A binder for this site on a bacterial DUF6922 domain-containing protein faced a mixed chemical problem. The helical surface set tryptophan, leucine and valine side chains, which favor burial, beside charged and polar groups that need partners once water is displaced. The binder was a nanobody (VHH), numbered here sequentially along its chain, as is the target. All structures and effects on binding were computed, not measured.

Target sequence: MSNRKVPLPELLRPLFWDTDFDHLRIPDHKQYIIERVLEYGDDEAVRWLWHTFGPSAIADVVRRSRAISPNTANLWALVLSIPREDIRCFSRHFRTTSKSF

Starting nanobody: QVQLQESGGGLVQAGGSLRLSCAASGHLGGVIVMGWFRQAPGKEREFVGAIRLDSGTTSYADSVKDRFTISRDNAKNTVYLEMNNLKPEDTAVYYCAAIEEIRDPSGTPLFIFYWGQGTQVTVSS

Predicted complex (target, then binder):
Amino acid sequence: MSNRKVPLPELLRPLFWDTDFDHLRIPDHKQYIIERVLEYGDDEAVRWLWHTFGPSAIADVVRRSRAISPNTANLWALVLSIPREDIRCFSRHFRTTSKSF
Amino acid sequence: QVQLQESGGGLVQAGGSLRLSCAASGHLGGVIVMGWFRQAPGKEREFVGAIRLDSGTTSYADSVKDRFTISRDNAKNTVYLEMNNLKPEDTAVYYCAAIEEIRDPSGTPLFIFYWGQGTQVTVSS
């Protein structure tokens, strides 16, 4: 089995408009890649994501990420059967809007 | 394959209510989630809300929380979106979506999205 750093497929390039896409590598940038695909990816990108990282790694990002939007977290928590209380993103939402519910 | 047909869109005054329906047909055994997305002119398609079919658990976008409700009729394979206190910013084409979970030979879950044709909701002031 390979320890190699794997570049991203070209189909993902549009999702990474604000960074140096050609230097992204799978083991090094795993959380960032997962976050962008969940937030902006189409069906093909999402399919690639699951084949590449598997459900456990993706679920961990959904639980812990502060970078995905609440709407993205809502959708994928529902799809993955993650309890809402496990989702850190909602804590960030509460901190930024503590006067609103 | 899964086929989705939306109905119930139309013109409504601000503060009004509307109910959308989405009837699913085809091979539904792997469908785990049904829900709604919307696309306003010049904007990307955005999540509105969804229901997990095995549990009935729902989830909603913050912008529609407390105003929109998703329910289902399992006997008819139909999901509803009750929209209350409508605002002009709710104006959009509303798309029904279904998410099928399948597993490849290695057991990895894959998710397939199916979309309806969309129904227009227009909220006038």

In the starting model, the binder's CDR3 loop lay across the target's Asp43, Trp50, His51, Pro55 and Trp76. CDR1, CDR2 and nearby framework residues met the target's stretch from Asn71 to Ser81. Each variant was built on the best design so far, called the baseline, and every change was in the binder.

## Variant 1: positions 52 and 99

With asparagine in place of Arg52 and tyrosine in place of Ile99, the predicted binding outlook was strongly negative. In CDR2, Arg52 had packed against the target's Leu78 and hydrogen-bonded to Ser81 and the backbone of Leu78 and Val79. Ile99, in CDR3, had only grazed the target's Leu75 and Val79. The variant could not be placed reliably, leaving the responsible change unidentified.

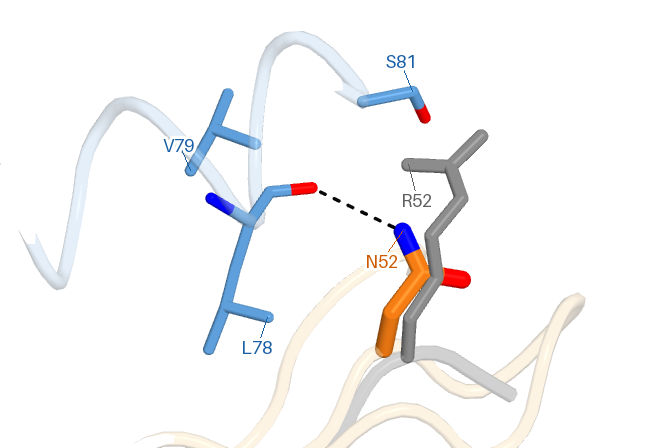
Asparagine in place of Arg52, with the old side chain gray, the new one orange, and the target's Leu78, Val79 and Ser81 blue. Dashes in these pictures mark polar contacts in a single prediction; the discussion ignores those that don't recur across predictions.

## Variant 2: position 57

With isoleucine in place of Thr57, predicted binding stayed about level. Both side chains packed against the target's Leu78, suggesting that this CDR2 contact did not need threonine's hydroxyl. Extra packing elsewhere brought no clear benefit, and the baseline stood.

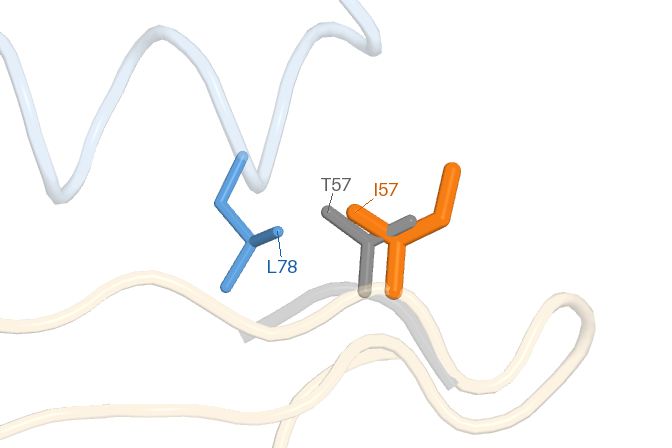
Isoleucine in place of Thr57, beside the target's Leu78.

## Variant 3: position 112

Under asparagine in place of Ile112, modelled binding was better. The CDR3 isoleucine had made no lasting contact, whereas asparagine hydrogen-bonded to the target's Arg47, plausibly because an amide oxygen suits arginine's donors. The binder also gained packing on the target's Trp50, Asn74 and Leu78, while Phe111 lost touch with the target's Leu80. This became the baseline.

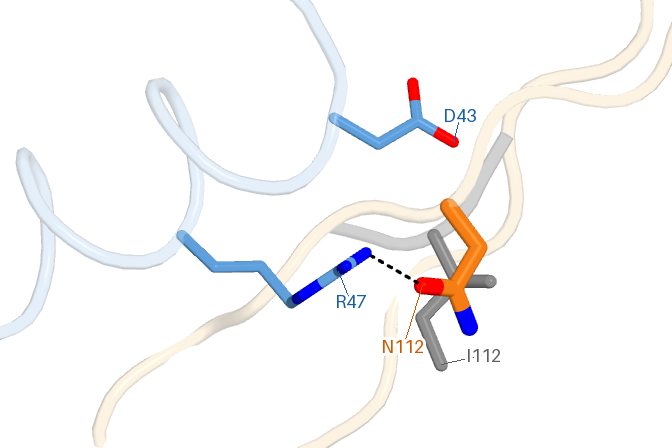
Asparagine in place of Ile112, with the target's Asp43 and Arg47.

## Variant 4: positions 59, 110 and 113

Tyrosine in place of Ser59, aspartate in place of Leu110 and tyrosine in place of Phe113 made the binder far inferior to the baseline in predicted binding. Tyr59 in CDR2 reached as far as the target's Arg84, and Asp110 formed a salt bridge with the target's Arg47. However, CDR3 lost contacts with the target's Trp50, His51 and Trp76, and a backbone hydrogen bond to Asp43. These losses may have outweighed the gains.

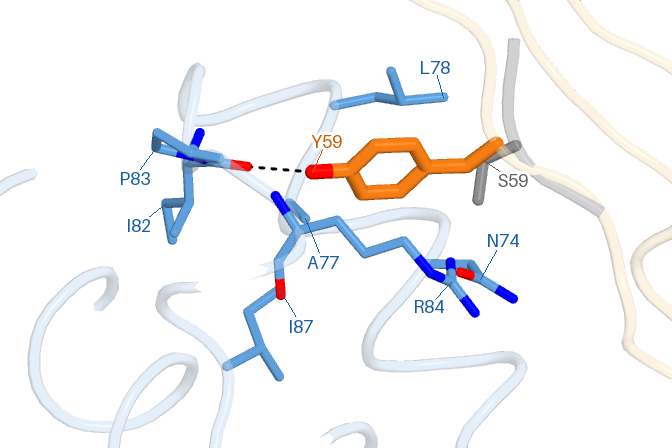
Tyrosine in place of Ser59, near the target's Asn74, Ala77, Leu78, Ile82 and Arg84.

## Variant 5: positions 50, 109 and 111

Introduced together, tryptophan in place of Ala50, threonine in place of Pro109 and threonine in place of Phe111 severely compromised predicted affinity. In CDR3, Pro109 had rested on the target's Trp50 and Pro55, and Phe111 on Trp50, Trp76 and Val79. Ala50, in CDR2, had just brushed the target's Leu78. No dependable binding arrangement emerged; lost hydrophobic cover and crowding by the new tryptophan were both possible causes.

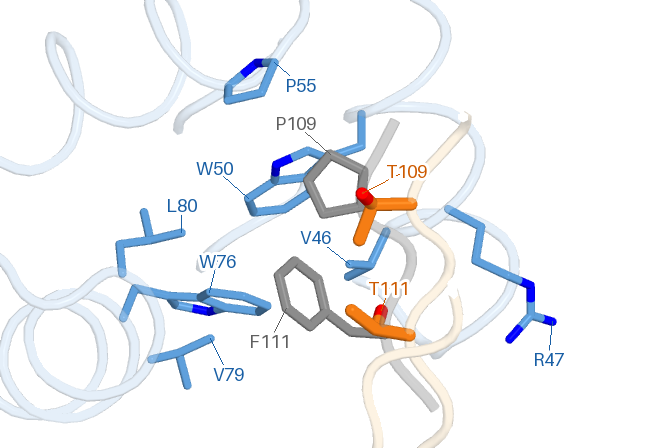
Threonine in place of Phe111 and Pro109, overlaid on the earlier pose near the target's Trp50, Pro55, Trp76 and Val79.

## Variant 6: position 52

The variant with asparagine in place of Arg52 alone was predicted to bind about as tightly as the baseline. Asparagine kept the packing and backbone hydrogen bond at the target's Leu78 but gave up the bonds to Val79 and Ser81. A shorter, neutral donor apparently sufficed. This cast suspicion on Tyr99 in variant 1, although that variant had also lacked Asn112. The baseline kept Arg52.

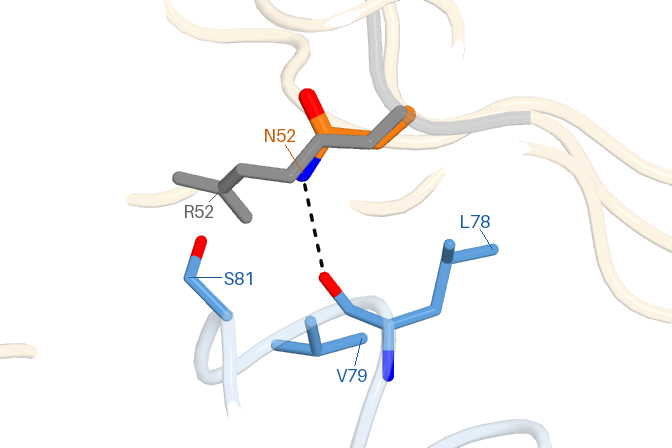
Asparagine in place of Arg52, beside the target's Leu78, Val79 and Ser81.

## Variant 7: positions 52 and 112

For aspartate in place of Arg52 and isoleucine in place of Asn112, the computed outlook was very poor. The modelled complex became uncertain. Isoleucine could not maintain the hydrogen bond to the target's Arg47, but the starting design had tolerated it, making Asp52 the stronger suspect. Unlike arginine or asparagine, a charged aspartate cannot donate hydrogen bonds to backbone carbonyls.

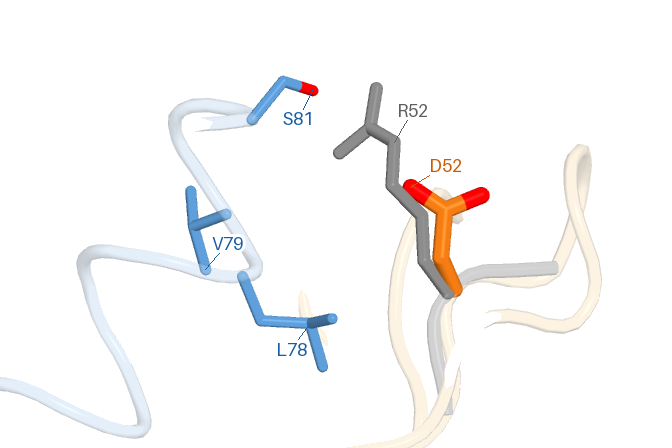
Aspartate in place of Arg52, with the target's Leu78, Val79 and Ser81.

## Variant 8: positions 33 and 111

With lysine in place of both Val33 and Phe111, predicted binding fell sharply. Val33, in CDR1, had touched the target's Leu78 and Val79, and Phe111 had covered Trp50, Trp76 and Val79. No convincing pose remained, probably because burying charge against such nonpolar surfaces is costly, though the two lysines could not be judged separately.

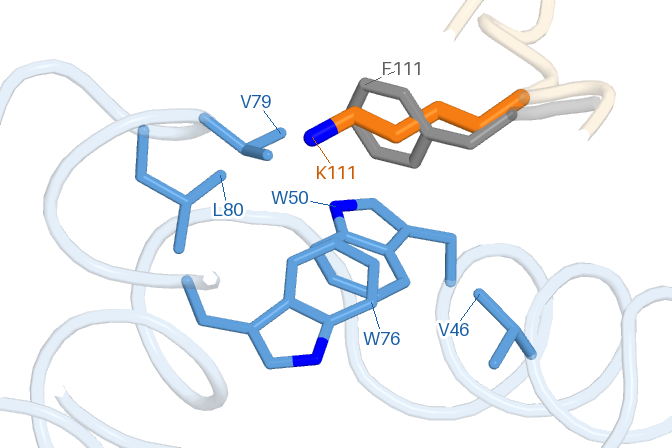
Lysine in place of Phe111, overlaid on the earlier pose among the target's Val46, Trp50, Trp76, Val79 and Leu80.

## Variant 9: positions 33 and 110

Under phenylalanine in place of Val33 and serine in place of Leu110, predicted binding was better. The ring retained the target's Leu78 and Val79 and also reached Leu75, plausibly filling that hydrophobic patch more fully. Serine gave up leucine's packing on the target's Arg47 and His51, and the binder's Asp104 and Thr108 also lost contacts. Meanwhile, the binder's Phe47, Ser59 and Asp62 made new hydrogen bonds at the target's Asn71 and Asn74. Neither change could be credited alone, and both entered the baseline.

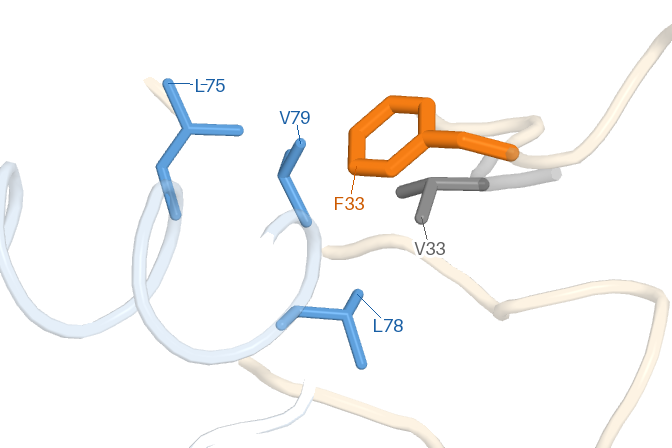
Phenylalanine in place of Val33, against the target's Leu75, Leu78 and Val79.

## Variant 10: position 32

In modelled binding, valine in place of Ile32 left the binder far inferior to the baseline. Neither CDR1 side chain touched the target steadily. Yet neighboring Phe33 lost the target's Leu75, and Arg52 lost its Leu78 packing and Val79 hydrogen bond, while CDR3 regained bonds to the target's Arg47 and His51. Ile32 may have supported the loop from behind, but direct contacts did not explain so large a drop.

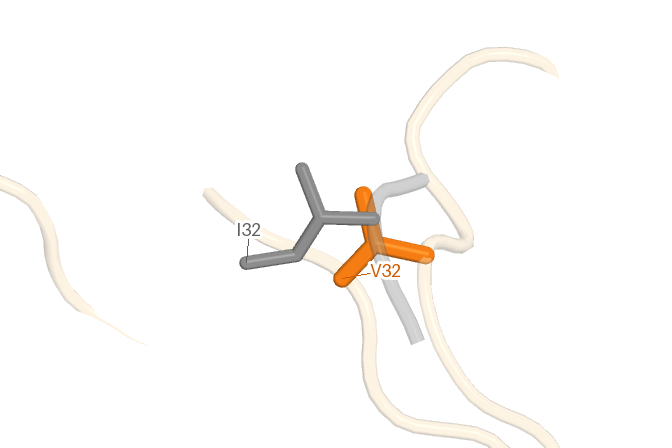
Valine in place of Ile32, with no target residue close enough to be drawn.

## Variant 11: positions 52 and 59

Phenylalanine in place of both Arg52 and Ser59 gave a greatly compromised predicted affinity. The binder adopted a different pose, with Phe52 on the target's Asp43 and Val46 and Phe59 on Trp50. Neither ring could reproduce the original side-chain hydrogen bonds around the target's Asn74, Val79 and Ser81, which may have helped orient the nanobody.

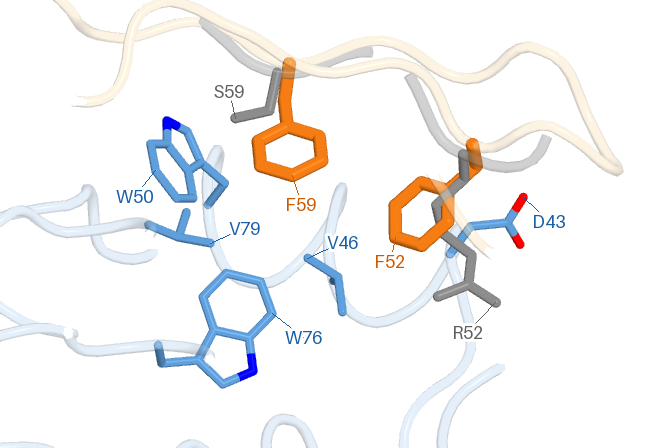
Phenylalanine in place of Arg52 and Ser59, with the old binder overlaid on the new pose near the target's Asp43, Val46 and Trp50.

## Variant 12: positions 57 and 111

The variant with glycine in place of Thr57 and aspartate in place of Phe111 was predicted to bind far less tightly than the baseline. It could not be positioned with confidence. Glycine removed the side chain that had met the target's Leu78, and aspartate put charge where a ring had met the target's Trp50. Either could have been damaging.

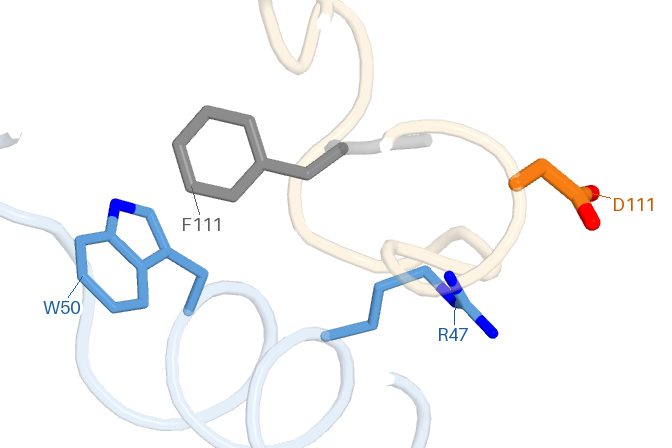
Aspartate in place of Phe111, overlaid on the earlier pose beside the target's Arg47 and Trp50.

## Variant 13: positions 29, 57 and 110

With phenylalanine in place of Gly29 and isoleucine in place of both Thr57 and Ser110, the predicted outlook was strongly negative. Phe29 in CDR1 found no steady partner, Ile57 kept the target's Leu78, and Ile110 packed on the target's Arg47. The framework's Asp62 and Trp115 lost hydrogen bonds to the target's Asn74 and Asp43, respectively. Ile57 had been harmless alone, pointing tentatively to the other changes.

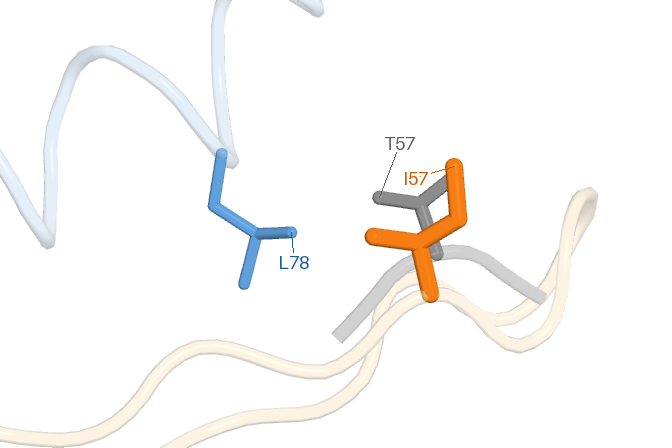
Isoleucine in place of Thr57, next to the target's Leu78.

## Variant 14: positions 52 and 113

With valine in place of Arg52 and tryptophan in place of Phe113, computed binding fell steeply. No trustworthy pose was found. Valine had no side-chain donor for the target's Val79 backbone or Ser81, and tryptophan may have been too bulky where Phe113 had met the target's Asp43, Val46 and Arg47.

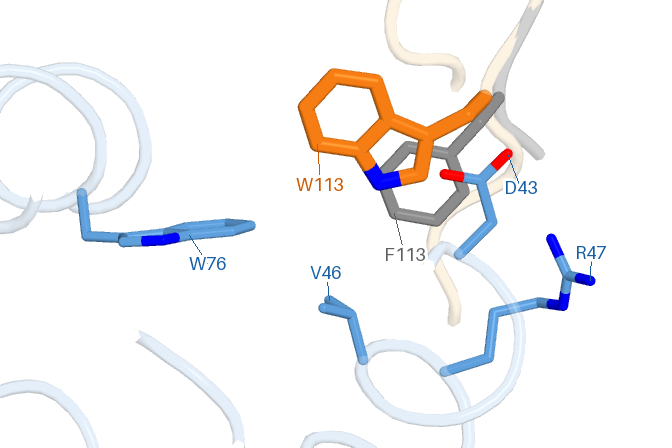
Tryptophan in place of Phe113, overlaid on the earlier pose near the target's Asp43, Val46, Arg47 and Trp76.

## Variant 15: positions 57, 108 and 111

Under isoleucine in place of Thr57, arginine in place of Thr108 and isoleucine in place of Phe111, predicted binding was better. Thr108, in CDR3, had hardly reached the target's His51; the longer arginine packed against it and formed a hydrogen bond. Ile111 kept the target's Trp50 and added Val46 and Arg47, while Ile57 stayed on Leu78. Given Ile57's earlier neutrality, the CDR3 changes seemed the likelier contributors. All three entered the baseline.

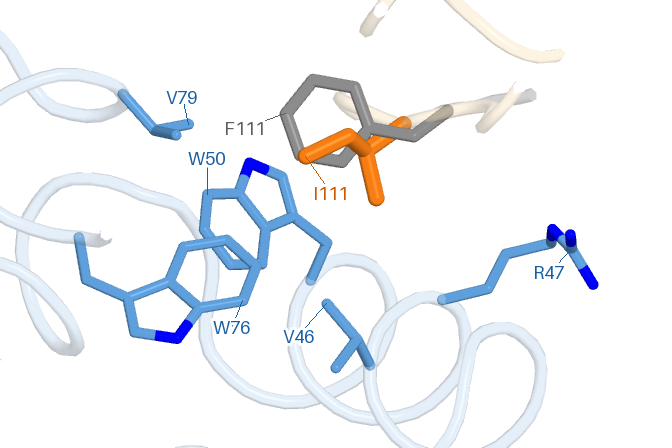
Isoleucine in place of Phe111, among the target's Val46, Arg47, Trp50, Trp76 and Val79.

## Variant 16: positions 33, 99 and 110

Tyrosine in place of both Phe33 and Ile99, with aspartate in place of Ser110, made the binder far inferior to the baseline in predicted binding. Tyr33 kept phenylalanine's partners, Tyr99 gained packing on the target's Trp76 and Val79, and Asp110 only skimmed the target's Arg47 and Trp50. The contacts did not explain the decline, though burying hydroxyls against nonpolar surface might have contributed.

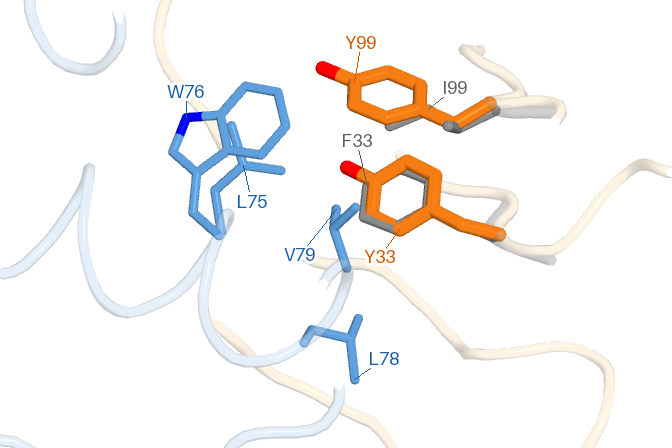
Tyrosine in place of Phe33 and Ile99, near the target's Leu75, Trp76, Leu78 and Val79.

## Variant 17: position 111

Valine in place of Ile111 gave a roughly conserved predicted affinity. The smaller side chain let go of the target's Val46 and Arg47 but held Trp50, while the binder's Ile99 gained packing on the target's Val79. Nonpolar contact with Trp50 apparently mattered more than exact size. The baseline kept Ile111.

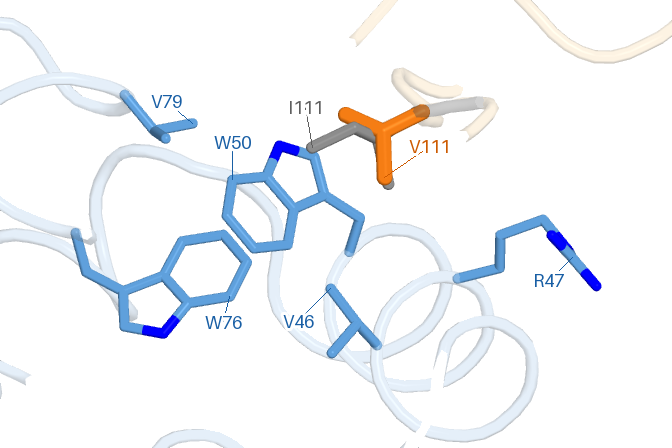
Valine in place of Ile111, with the target's Val46, Arg47 and Trp50.

## Variant 18: positions 109, 111 and 113

The variant with phenylalanine in place of Pro109, leucine in place of Ile111 and lysine in place of Phe113 was predicted to bind about as tightly as the baseline. Phe109 kept the target's Pro55, adding Trp50 and a backbone hydrogen bond with His51. Leu111 held the target's Trp50 but traded Val46 and Arg47 for Trp76 and Val79. Lys113 lost the target's Val46, kept Trp76 and formed a salt bridge with Asp43. Gains and losses may have balanced, and the baseline stood.

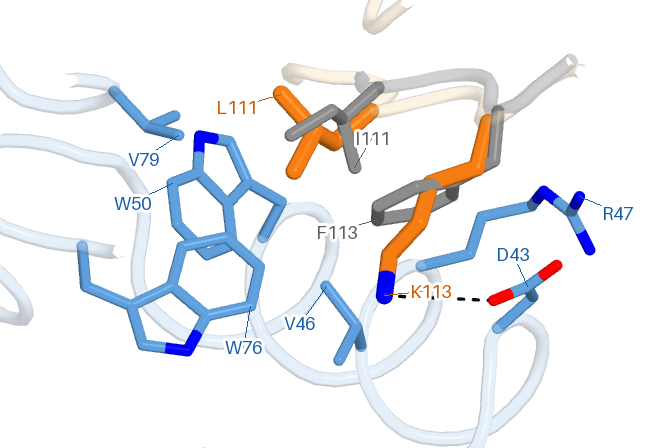
Leucine in place of Ile111 and lysine in place of Phe113, near the target's Asp43, Val46, Trp50, Trp76 and Val79.

## What the predictions favored

The best design was variant 15, with a confidently modelled interface and far better predicted binding than the start. It carried Phe33, Ile57, Arg108, Ser110, Ile111 and Asn112, although Asn112's hydrogen bond to the target's Arg47 was no longer a steady contact.

Final nanobody: QVQLQESGGGLVQAGGSLRLSCAASGHLGGVIFMGWFRQAPGKEREFVGAIRLDSGITSYADSVKDRFTISRDNAKNTVYLEMNNLKPEDTAVYYCAAIEEIRDPSGRPSINFYWGQGTQVTVSS

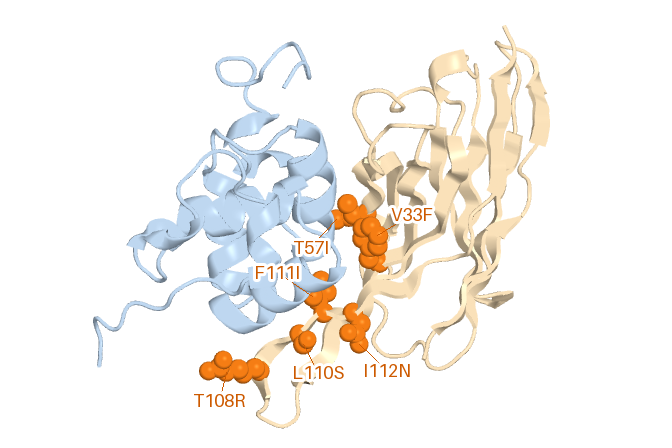
The whole final complex, with the target pale blue, the binder pale orange and side chains that differ from the start as orange spheres.

The predictions favored nonpolar cover on two patches. The target's Leu75, Leu78 and Val79 suited the binder's Phe33, supported by Phe37, Phe47 and isoleucine or threonine at 57. The target's Trp50 suited a hydrophobic residue at binder position 111, where isoleucine, valine, leucine and phenylalanine were all tolerated. Beside it, the binder's Phe113 covered the target's Val46 and Trp76.

Around these patches, the models favored polar partners: arginine or asparagine at binder position 52 for the target's Leu78 backbone, Ser59 and Asp62 for the target's Asn74, Arg108 for its His51, and Trp115 for its Asp43.

The predictions argued against shortening the binder's Ile32. Less firmly, because these changes always came with others, they disfavored polar or charged residues at 111, acidic or hydrophobic ones at 52, aromatic rings at 59, tyrosine at 99, aspartate at 110, and tyrosine or tryptophan at 113.